# Minibinder design against a Bacillaceae FAD synthase

The target is FAD synthase from Bacillaceae, an enzyme that makes the flavin cofactor FAD. The sequence shown may cover only one domain.

Target sequence: MRTIHLNSSNLEEFQKDAIPNVMALGFFDGIHNGHQKVIHTAREIARKRNLPLAVMSFFPHPKTVLSKDDSKFDYLMSLSKKSSILESLNVDIFYIVKFDKDFCSLLPEQFVSSYLLDMQVNHAVAGFDFSYGHRGAGKVDSLKRDSGDLIEVTKVKEVDYQGEKISSTWIRQLISEGKMEQLMSLLGRFYETEVYWEAGNLRVSEHFMLPAPGIYKAGVTIKGERWETEVLVPKNRMDVYLAEQGKYHFLPNEKLGIIWYYRIPIAKETEGENISII

The starting binder has 66 residues: MTKKEKKKSLKNMKEAIDEMYDEIMDLIDKYYKSKGEKSEKIKKELDFYIFQFLSLVRDYLELKKQ

This is the structural model for those sequences.
């Protein structure tokens, strides 16, 4: 898979190198089952047309650019993890468009012309709620028209679980409540974070979301090795603690993956609930 | 093990888990308020208690499952 970071200064270069393709469009925040349906639909169209499959996503998140006050935004995954998942979905080209004030000021027609038509997109596939252009004025239903009818468009319907729309908002809510086992039904995988060893502590990058404070059954991955353990997430901290932390000799700045399986239910005896006092 | 003995053991383990959790939270707070040699000493103690605590949680869950 080729990964290409697009911005206003390099866009023309990559337009010249572009080949006819089928493109899935979205922020793909967390790559949940709804996002995966968009990508799978695009892949099937690309196979039928004998064209490469491209995915276009955007970085940083719009809230980090458009927010006036606190720009704190907890990401659900790194770009590296997003790339890894897209590669496993047989994506040929991953475009990461810089989301800045210049980009978000484009008219809908300017976005379609510069980022789709001039990028040789023959068929665009997007979720029902995808919007583009200044203030989200472009909608999936107008994308073909905004292309001068040169781009075929497939709109992918909402994906539900138990009667509710799968969304990144719902995924963030489940993580914030420590309901990690329910994420399998929304993501098709467990939630994962990267942590690193710094000054005697395992730290999560300040821009990535931790589960609610509590004790978790988790997988740990390092240098291709994997084992299961318990992880303590303390209140109001960016650090996490493994059972092996005092016994294991981590290298400076060593990176680990944590795969969050479930919150260990430690409740008061009289309550008998899954709610931890932690 | 009888059902009565299991229930009593689980209760005793749960009380110990709750007490150790409070001690660990106090140690974490002390660690972040400390510097230098004192911080290093607290960190060693904290790592030891976290290991003992998570081991006890594991034992509790295994017994409860039986």
């Amino acid at each position: 898979m080729r990964t290409i970071h697009l911005n206003s200064s390099n866009l023309e270069e990559f337009q010249k190198d572009a080949i006819p393709n089928v493109m899935a469009l979205g922020f793909f925040d967390g790559i949940h089952n709804g996002h995966q349906k968009v990508i799978h639909t695009a892949r099937e169209i690309a196979r039928k047309r004998n064209l490469p499959l491209a995915v276009m996503s955007f970085f940083p998140h719009p809230k980090t650019v458009l927010s006036k006050d606190d720009s704190k935004f907890d990401y659900l995954m790194s770009l590296s993890k997003k790339s890894s998942i897209l590669e496993s979905l047989n994506v040929d080209i991953f475009y990461i468009v810089k989301f800045d004030k210049d980009f978000c000021s484009l008219l809908p027609e300017q976005f379609v012309s510069s980022y789709l038509l001039d990028m040789q997109v023959n068929h665009a596939v997007a979720g029902f709620d995808f919007s583009y252009g200044h203030r989200g004025a472009g909608k999936v239903d107008s994308l073909k028209r905004d292309s001068g009818d040169l781009i075929e468009v497939t709109k992918v319907k909402e994906v539900d679980y138990q009667g509710e729309k799968i969304s990144s908002t719902w995924i963030r809510q489940l993580i914030s409540e420590g309901k990690m086992e329910q994420l399998m039904s929304l993501l098709g995988r467990f939630y994962e974070t990267e942590v690193y060893w710094e000054a005697g502590n395992l730290r999560v990058s300040e821009h990535f979301m931790l589960p609610a404070p509590g004790i978790y059954k988790a997988g740990v991955t390092i240098k291709g090795e994997r084992w299961e353990t318990e992880v303590l997430v303390p209140k109001n901290r960016m650090d996490v603690y493994l059972a092996e932390q005092g016994k294991y000799h981590f290298l400076p700045n060593e990176k680990l993956g944590i795969i969050w399986y479930y919150r260990i239910p430690i409740a008061k005896e009289t309550e008998g609930e899954n709610i931890s006092i932690i | 093990m009888t059902k009565k003995e299991k229930k009593k053991s689980l209760k005793n383990m749960k009380e110990a888990i709750d007490e150790m959790y409070d001690e660990i939270m106090d140690l974490i707070d002390k660690y972040y308020k400390s510097k230098g040699e004192k911080s290093e000493k607290i960190k060693k103690e904290l790592d030891f208690y976290i290991f003992q605590f998570l081991s006890l949680v594991r034992d509790y869950l295994e017994l409860k499952k039986q």

The site lies toward the target's C-terminal end and is built from strands and loops. It mixes hydrophobic residues, such as I215, L232, Y241, I264 and I266, with polar and charged ones, such as N201, E230, K235 and D239. The binder meets it with two helices.

All structures and binding changes here come from a computer model's assessment of predicted interfaces, and none is measured.

## Trial 1. Position 25

Swapping M to N at position 25 is predicted to be neutral. In the binder's first helix, M25 only grazes the target's L232. N25 instead lies against target K235 and hydrogen bonds to its backbone, while binder Y21 also comes to rest on K235. An amide suits an exposed loop backbone, but the new contacts bring no net gain, and the starting design stays.

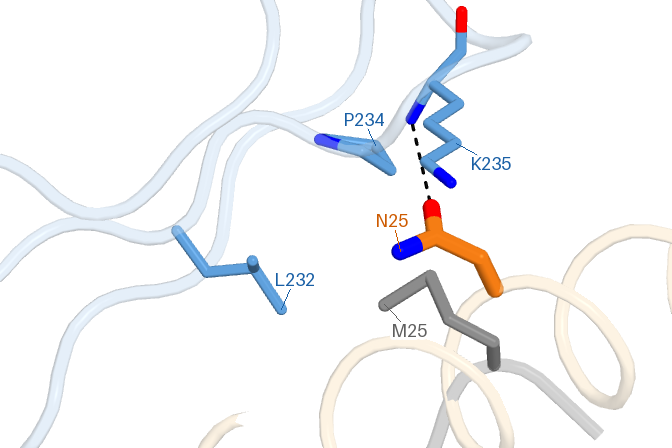
M to N at position 25 near L232, P234 and K235, with the old side chain in gray, the new one in orange and target residues in blue. These views use one predicted model apiece and draw its polar contacts as dashes; the text follows the consensus of the predictions, so the two can differ.

## Trial 2. Position 58

R to L at position 58 is predicted to be deleterious. R58, in the second helix, lies against target E230 and forms a salt bridge with it. Leucine still touches E230 but cannot pair with its charge, which probably accounts for part of the loss. Elsewhere, binder I50 picks up target L232, while binder V57 loses target I264.

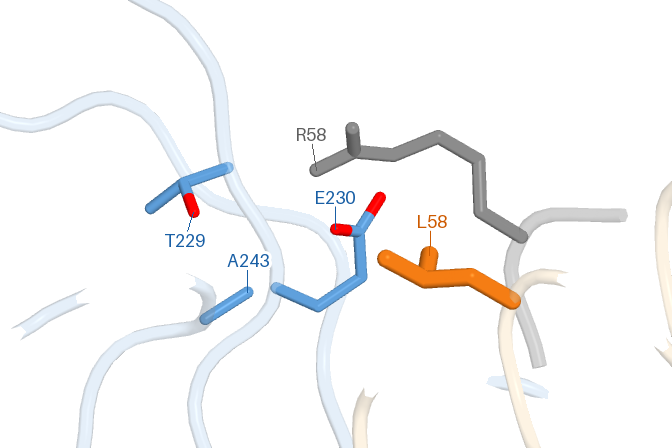
R to L at position 58, with target T229, E230 and A243.

## Trial 3. Position 58

The swap of R to E at position 58 is predicted to be strongly deleterious. The model no longer places the binder with confidence, so there are no new contacts to read. Repulsion is a likely cause, since a carboxylate replaces the positive partner of target E230.

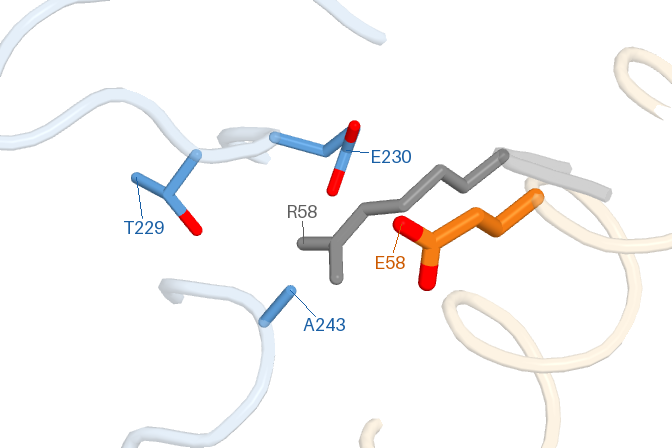
R to E at position 58, beside target T229, E230 and A243.

## Trial 4. Positions 21, 31, 32 and 43

This trial combines Y to F at position 21, Y to H at position 31, Y to M at position 32 and K to E at position 43, and is predicted to be strongly deleterious. Beforehand, binder Y21 rests on target I278, and binder Y31, Y32 and K43 hydrogen bond to target N201, D239 and the G200 backbone, respectively. The variant has no reliable binding pose. Removing the tyrosine hydroxyls and reversing a charge could undo this polar anchoring, but no single swap can be blamed.

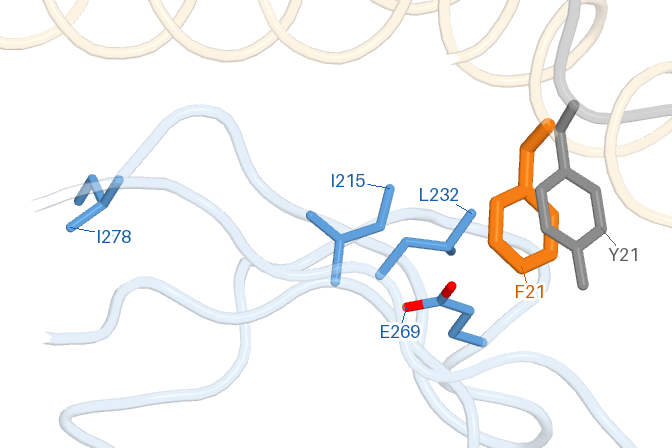
Y to F at position 21, with target I215, L232, E269 and I278.

## Trial 5. Position 58

Changing R to K at position 58 is predicted to be deleterious. Lysine keeps the salt bridge to target E230 but loses the packing against it. Binder V57 again leaves target I264, while binder Y21 gains target I277. Taken with the leucine and glutamate results, this suggests that the position needs both arginine's charge and the broad contact its flat guanidinium group allows.

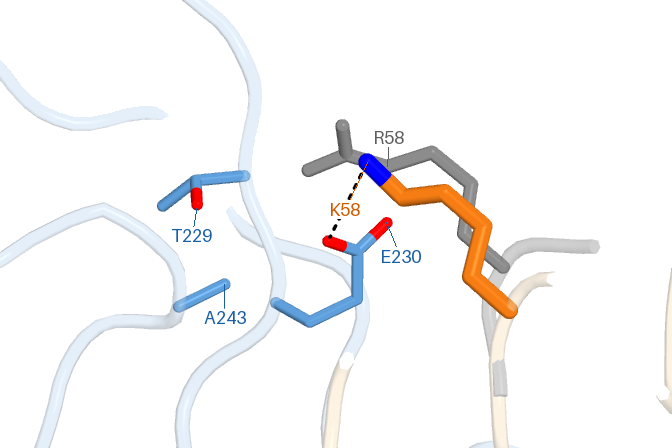
R to K at position 58, shown with target T229, E230 and A243.

## Trial 6. Positions 24, 32, 47 and 54

Together, I to P at position 24, Y to L at position 32, D to N at position 47 and L to M at position 54 are predicted to be strongly deleterious. In the starting binder, I24 brushes target L232, Y32 contacts target R237 and D239, D47 has no stable partner, and L54 sits on target A243. The variant's placement is uncertain. Proline tends to break a helix, and leucine cannot replace Y32's hydrogen bond, but these possible causes cannot be separated here.

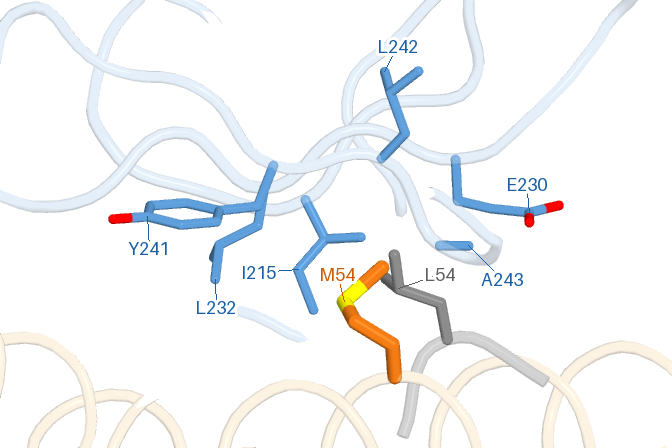
L to M at position 54, among target I215, E230, L232, Y241, L242 and A243.

## Trial 7. Position 32

On its own, Y to V at position 32 is predicted to be deleterious. Y32 reaches from the first helix to a target loop, leaning on R237 and hydrogen bonding to D239. Valine loses these contacts and only skims target N236, apparently because it is short and has no polar tip.

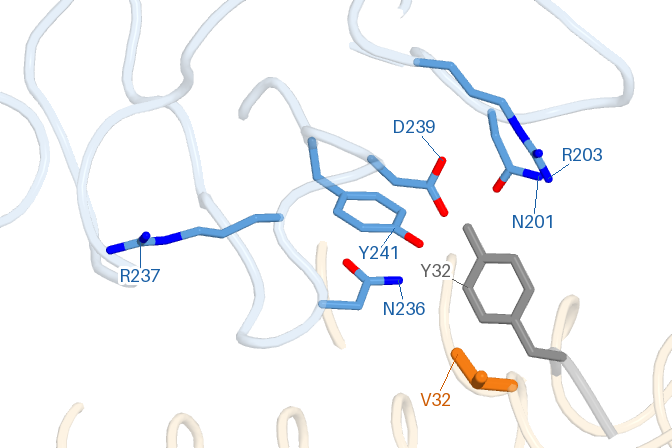
Y to V at position 32, with target N201, R203, N236, R237, D239 and Y241.

## Trial 8. Position 21

Y to F at position 21, now tested alone, is predicted to be deleterious. The model cannot settle on a pose for this variant. Only a hydroxyl is removed, so that group seems to matter, although Y21's packing on target I278 does not explain why.

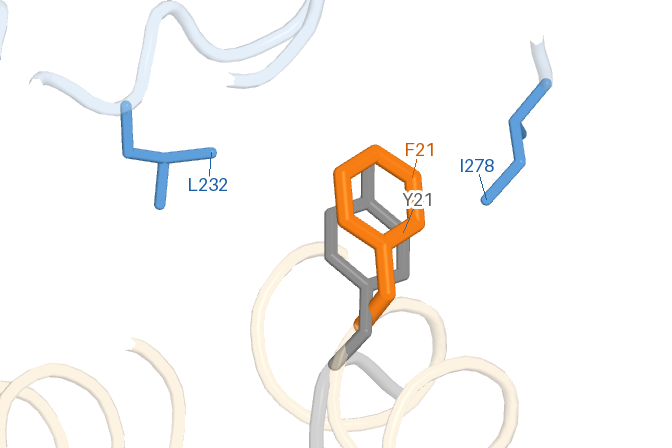
Y to F at position 21, near target L232 and I278.

## Trial 9. Position 31

A swap of Y to V at position 31 is predicted to be deleterious. Binder Y31 hydrogen bonds to N201 on a target strand, and the valine variant cannot be placed reliably. Valine's side chain cannot make that bond and is also poorly suited to helices, and either could contribute.

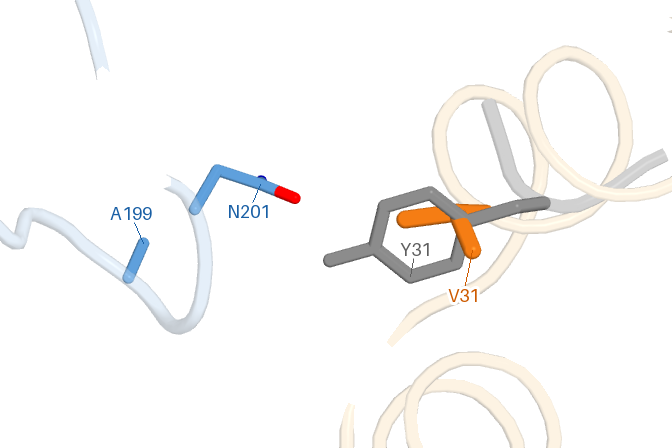
Y to V at position 31, next to target A199 and N201.

## Trial 10. Positions 21, 28, 43 and 58

The combination of Y to Q at position 21, I to L at position 28, K to I at position 43 and R to Q at position 58 is predicted to be strongly deleterious. The original residues contact target I278, P234, the G200 backbone and E230, respectively, and no dependable pose remains without them. Losing the charge at 58 fits the earlier results, though its share of the effect is unknown.

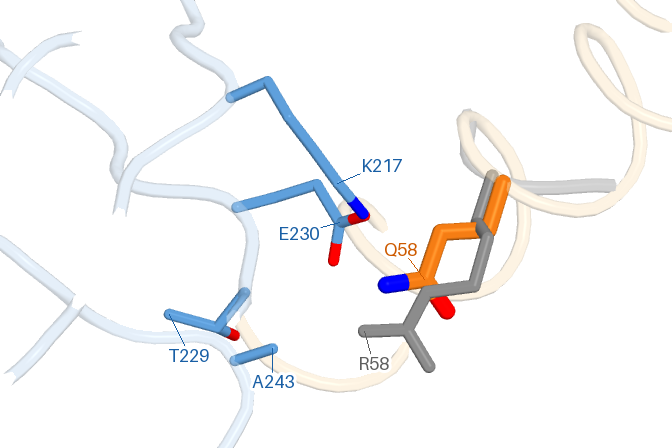
R to Q at position 58, laid onto the earlier design's pose, with target K217, T229, E230 and A243.

## Trial 11. Position 54

L to E at position 54 is predicted to be strongly deleterious. Binder L54 rests on target A243, and the glutamate variant has no trustworthy placement. The swap probably puts a negative charge against a nonpolar surface, close to the target's acidic E230 and E244.

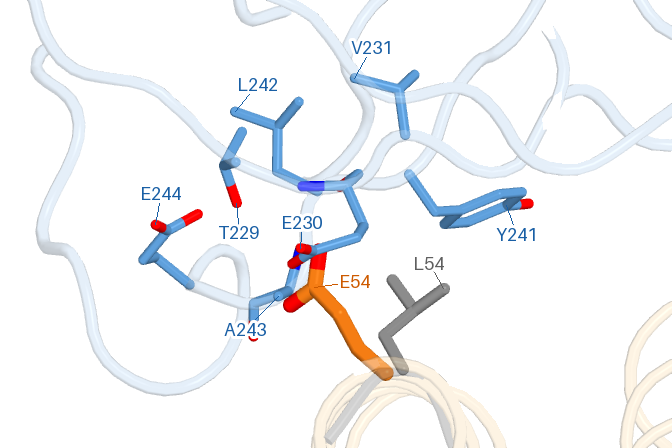
L to E at position 54, laid onto the earlier design's pose, with target T229, E230, V231, Y241, L242, A243 and E244.

## Trial 12. Position 14

Swapping K to A at position 14 is predicted to be strongly beneficial. K14, in the first helix, lies against target I266 and A267 and hydrogen bonds to the A267 backbone. Alanine makes only glancing contact with them, so the contacts do not explain the gain. Removing a long, charged side chain near target K268 may let the binder settle more comfortably, and alanine also favors a helix. This variant becomes the best design so far.

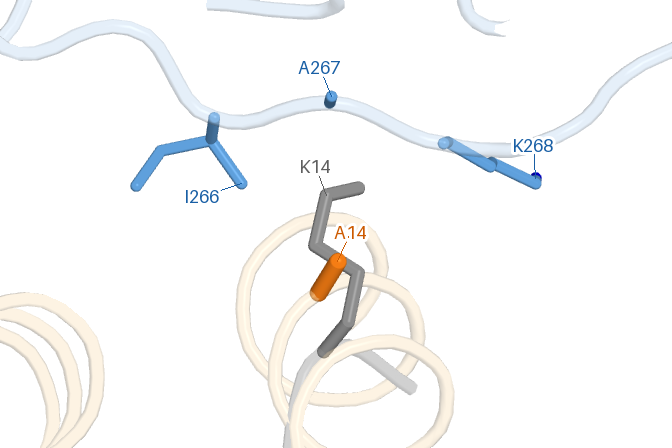
K to A at position 14, with target I266, A267 and K268.

## Trial 13. Position 25

With A14 in place, M to N at position 25 is predicted to be beneficial. Here M25 starts out against target L232 and P234. As in trial 1, N25 moves to target K235 and hydrogen bonds to its backbone. This time, binder Y21 also gains hydrogen bonds to the backbone of target G214 and V233, and binder D22 forms a salt bridge with K235.

These polar contacts appear to outweigh the packing lost between binder F51 and target K247, and between binder L54 and target E230 and L242. A swap's predicted value can thus depend on the rest of the binder. N25 joins A14 in the best design so far.

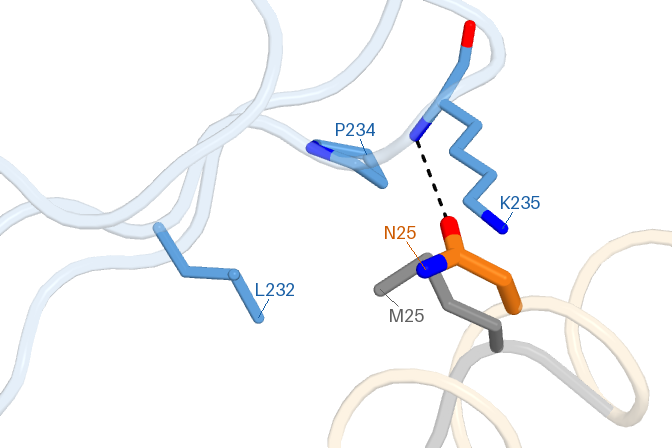
M to N at position 25, beside target L232, P234 and K235.

## Trial 14. Positions 18, 50, 54 and 60

Made together on the best design so far, D to H at position 18, I to L at position 50, L to F at position 54 and Y to W at position 60 are predicted to be beneficial. Where D18 has no lasting contact, H18 hydrogen bonds to the target's I266 backbone and nestles against K268, S276, I277 and I278. L54 rests only on target A243, whereas the broad ring of F54 also covers E230, V231, L232, Y241 and L242.

L50 keeps target Y241 but gives up L232. W60 stays on target I266 but loses Y60's hydrogen bond to the A267 backbone, and binder V57 gains contact with I266. The wider coverage at 18 and 54 is a plausible source of the gain, but no swap is isolated. All four are carried forward.

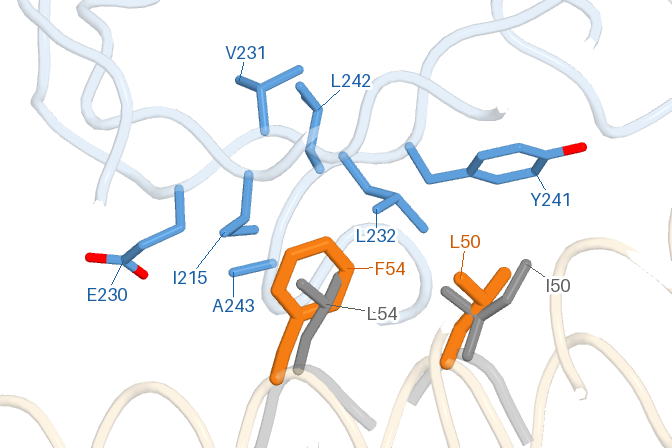
L to F at position 54 and I to L at position 50, with target I215, E230, V231, L232, Y241, L242 and A243.

## The best design

The design from trial 14 is the best overall: MTKKEKKKSLKNMAEAIHEMYDEINDLIDKYYKSKGEKSEKIKKELDFYLFQFFSLVRDWLELKKQ

It differs from the start by A14, H18, N25, L50, F54 and W60. Its predicted binding is much better, and its interface is modelled with confidence.

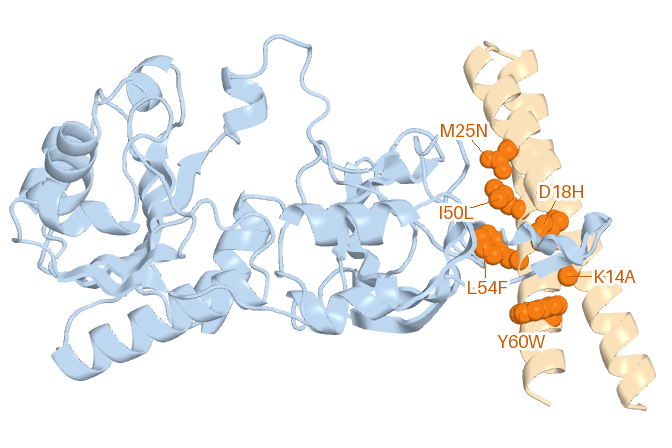
The whole final complex, with the target in pale blue, the binder in pale orange and side chains that differ from the start as orange spheres.

## What this target wants from a binder

The predictions favor a hydrophobic center ringed by polar contacts. Binder L50, F53 and F54 cover the patch around target I215, L232, Y241 and A243, with I24 and I28 alongside. Binder I17, V57, W60 and L61 cover the area of target I264 and I266.

At the rim, they favor arginine at 58, which pairs with target E230 and E244, and tyrosines at 21, 31 and 32, which hydrogen bond to the V233 backbone, N201, and R203 and D239, respectively. A small residue at 14 gives the clearest predicted gain, and with it, asparagine at 25 suits the K235 loop. Histidine at 18 and phenylalanine at 54 look well matched, though they are supported only as part of a group.

The predictions argue against negative charge at 54 or 58, against replacing R58 even with lysine, and against trading the interface tyrosines for side chains that cannot hydrogen bond.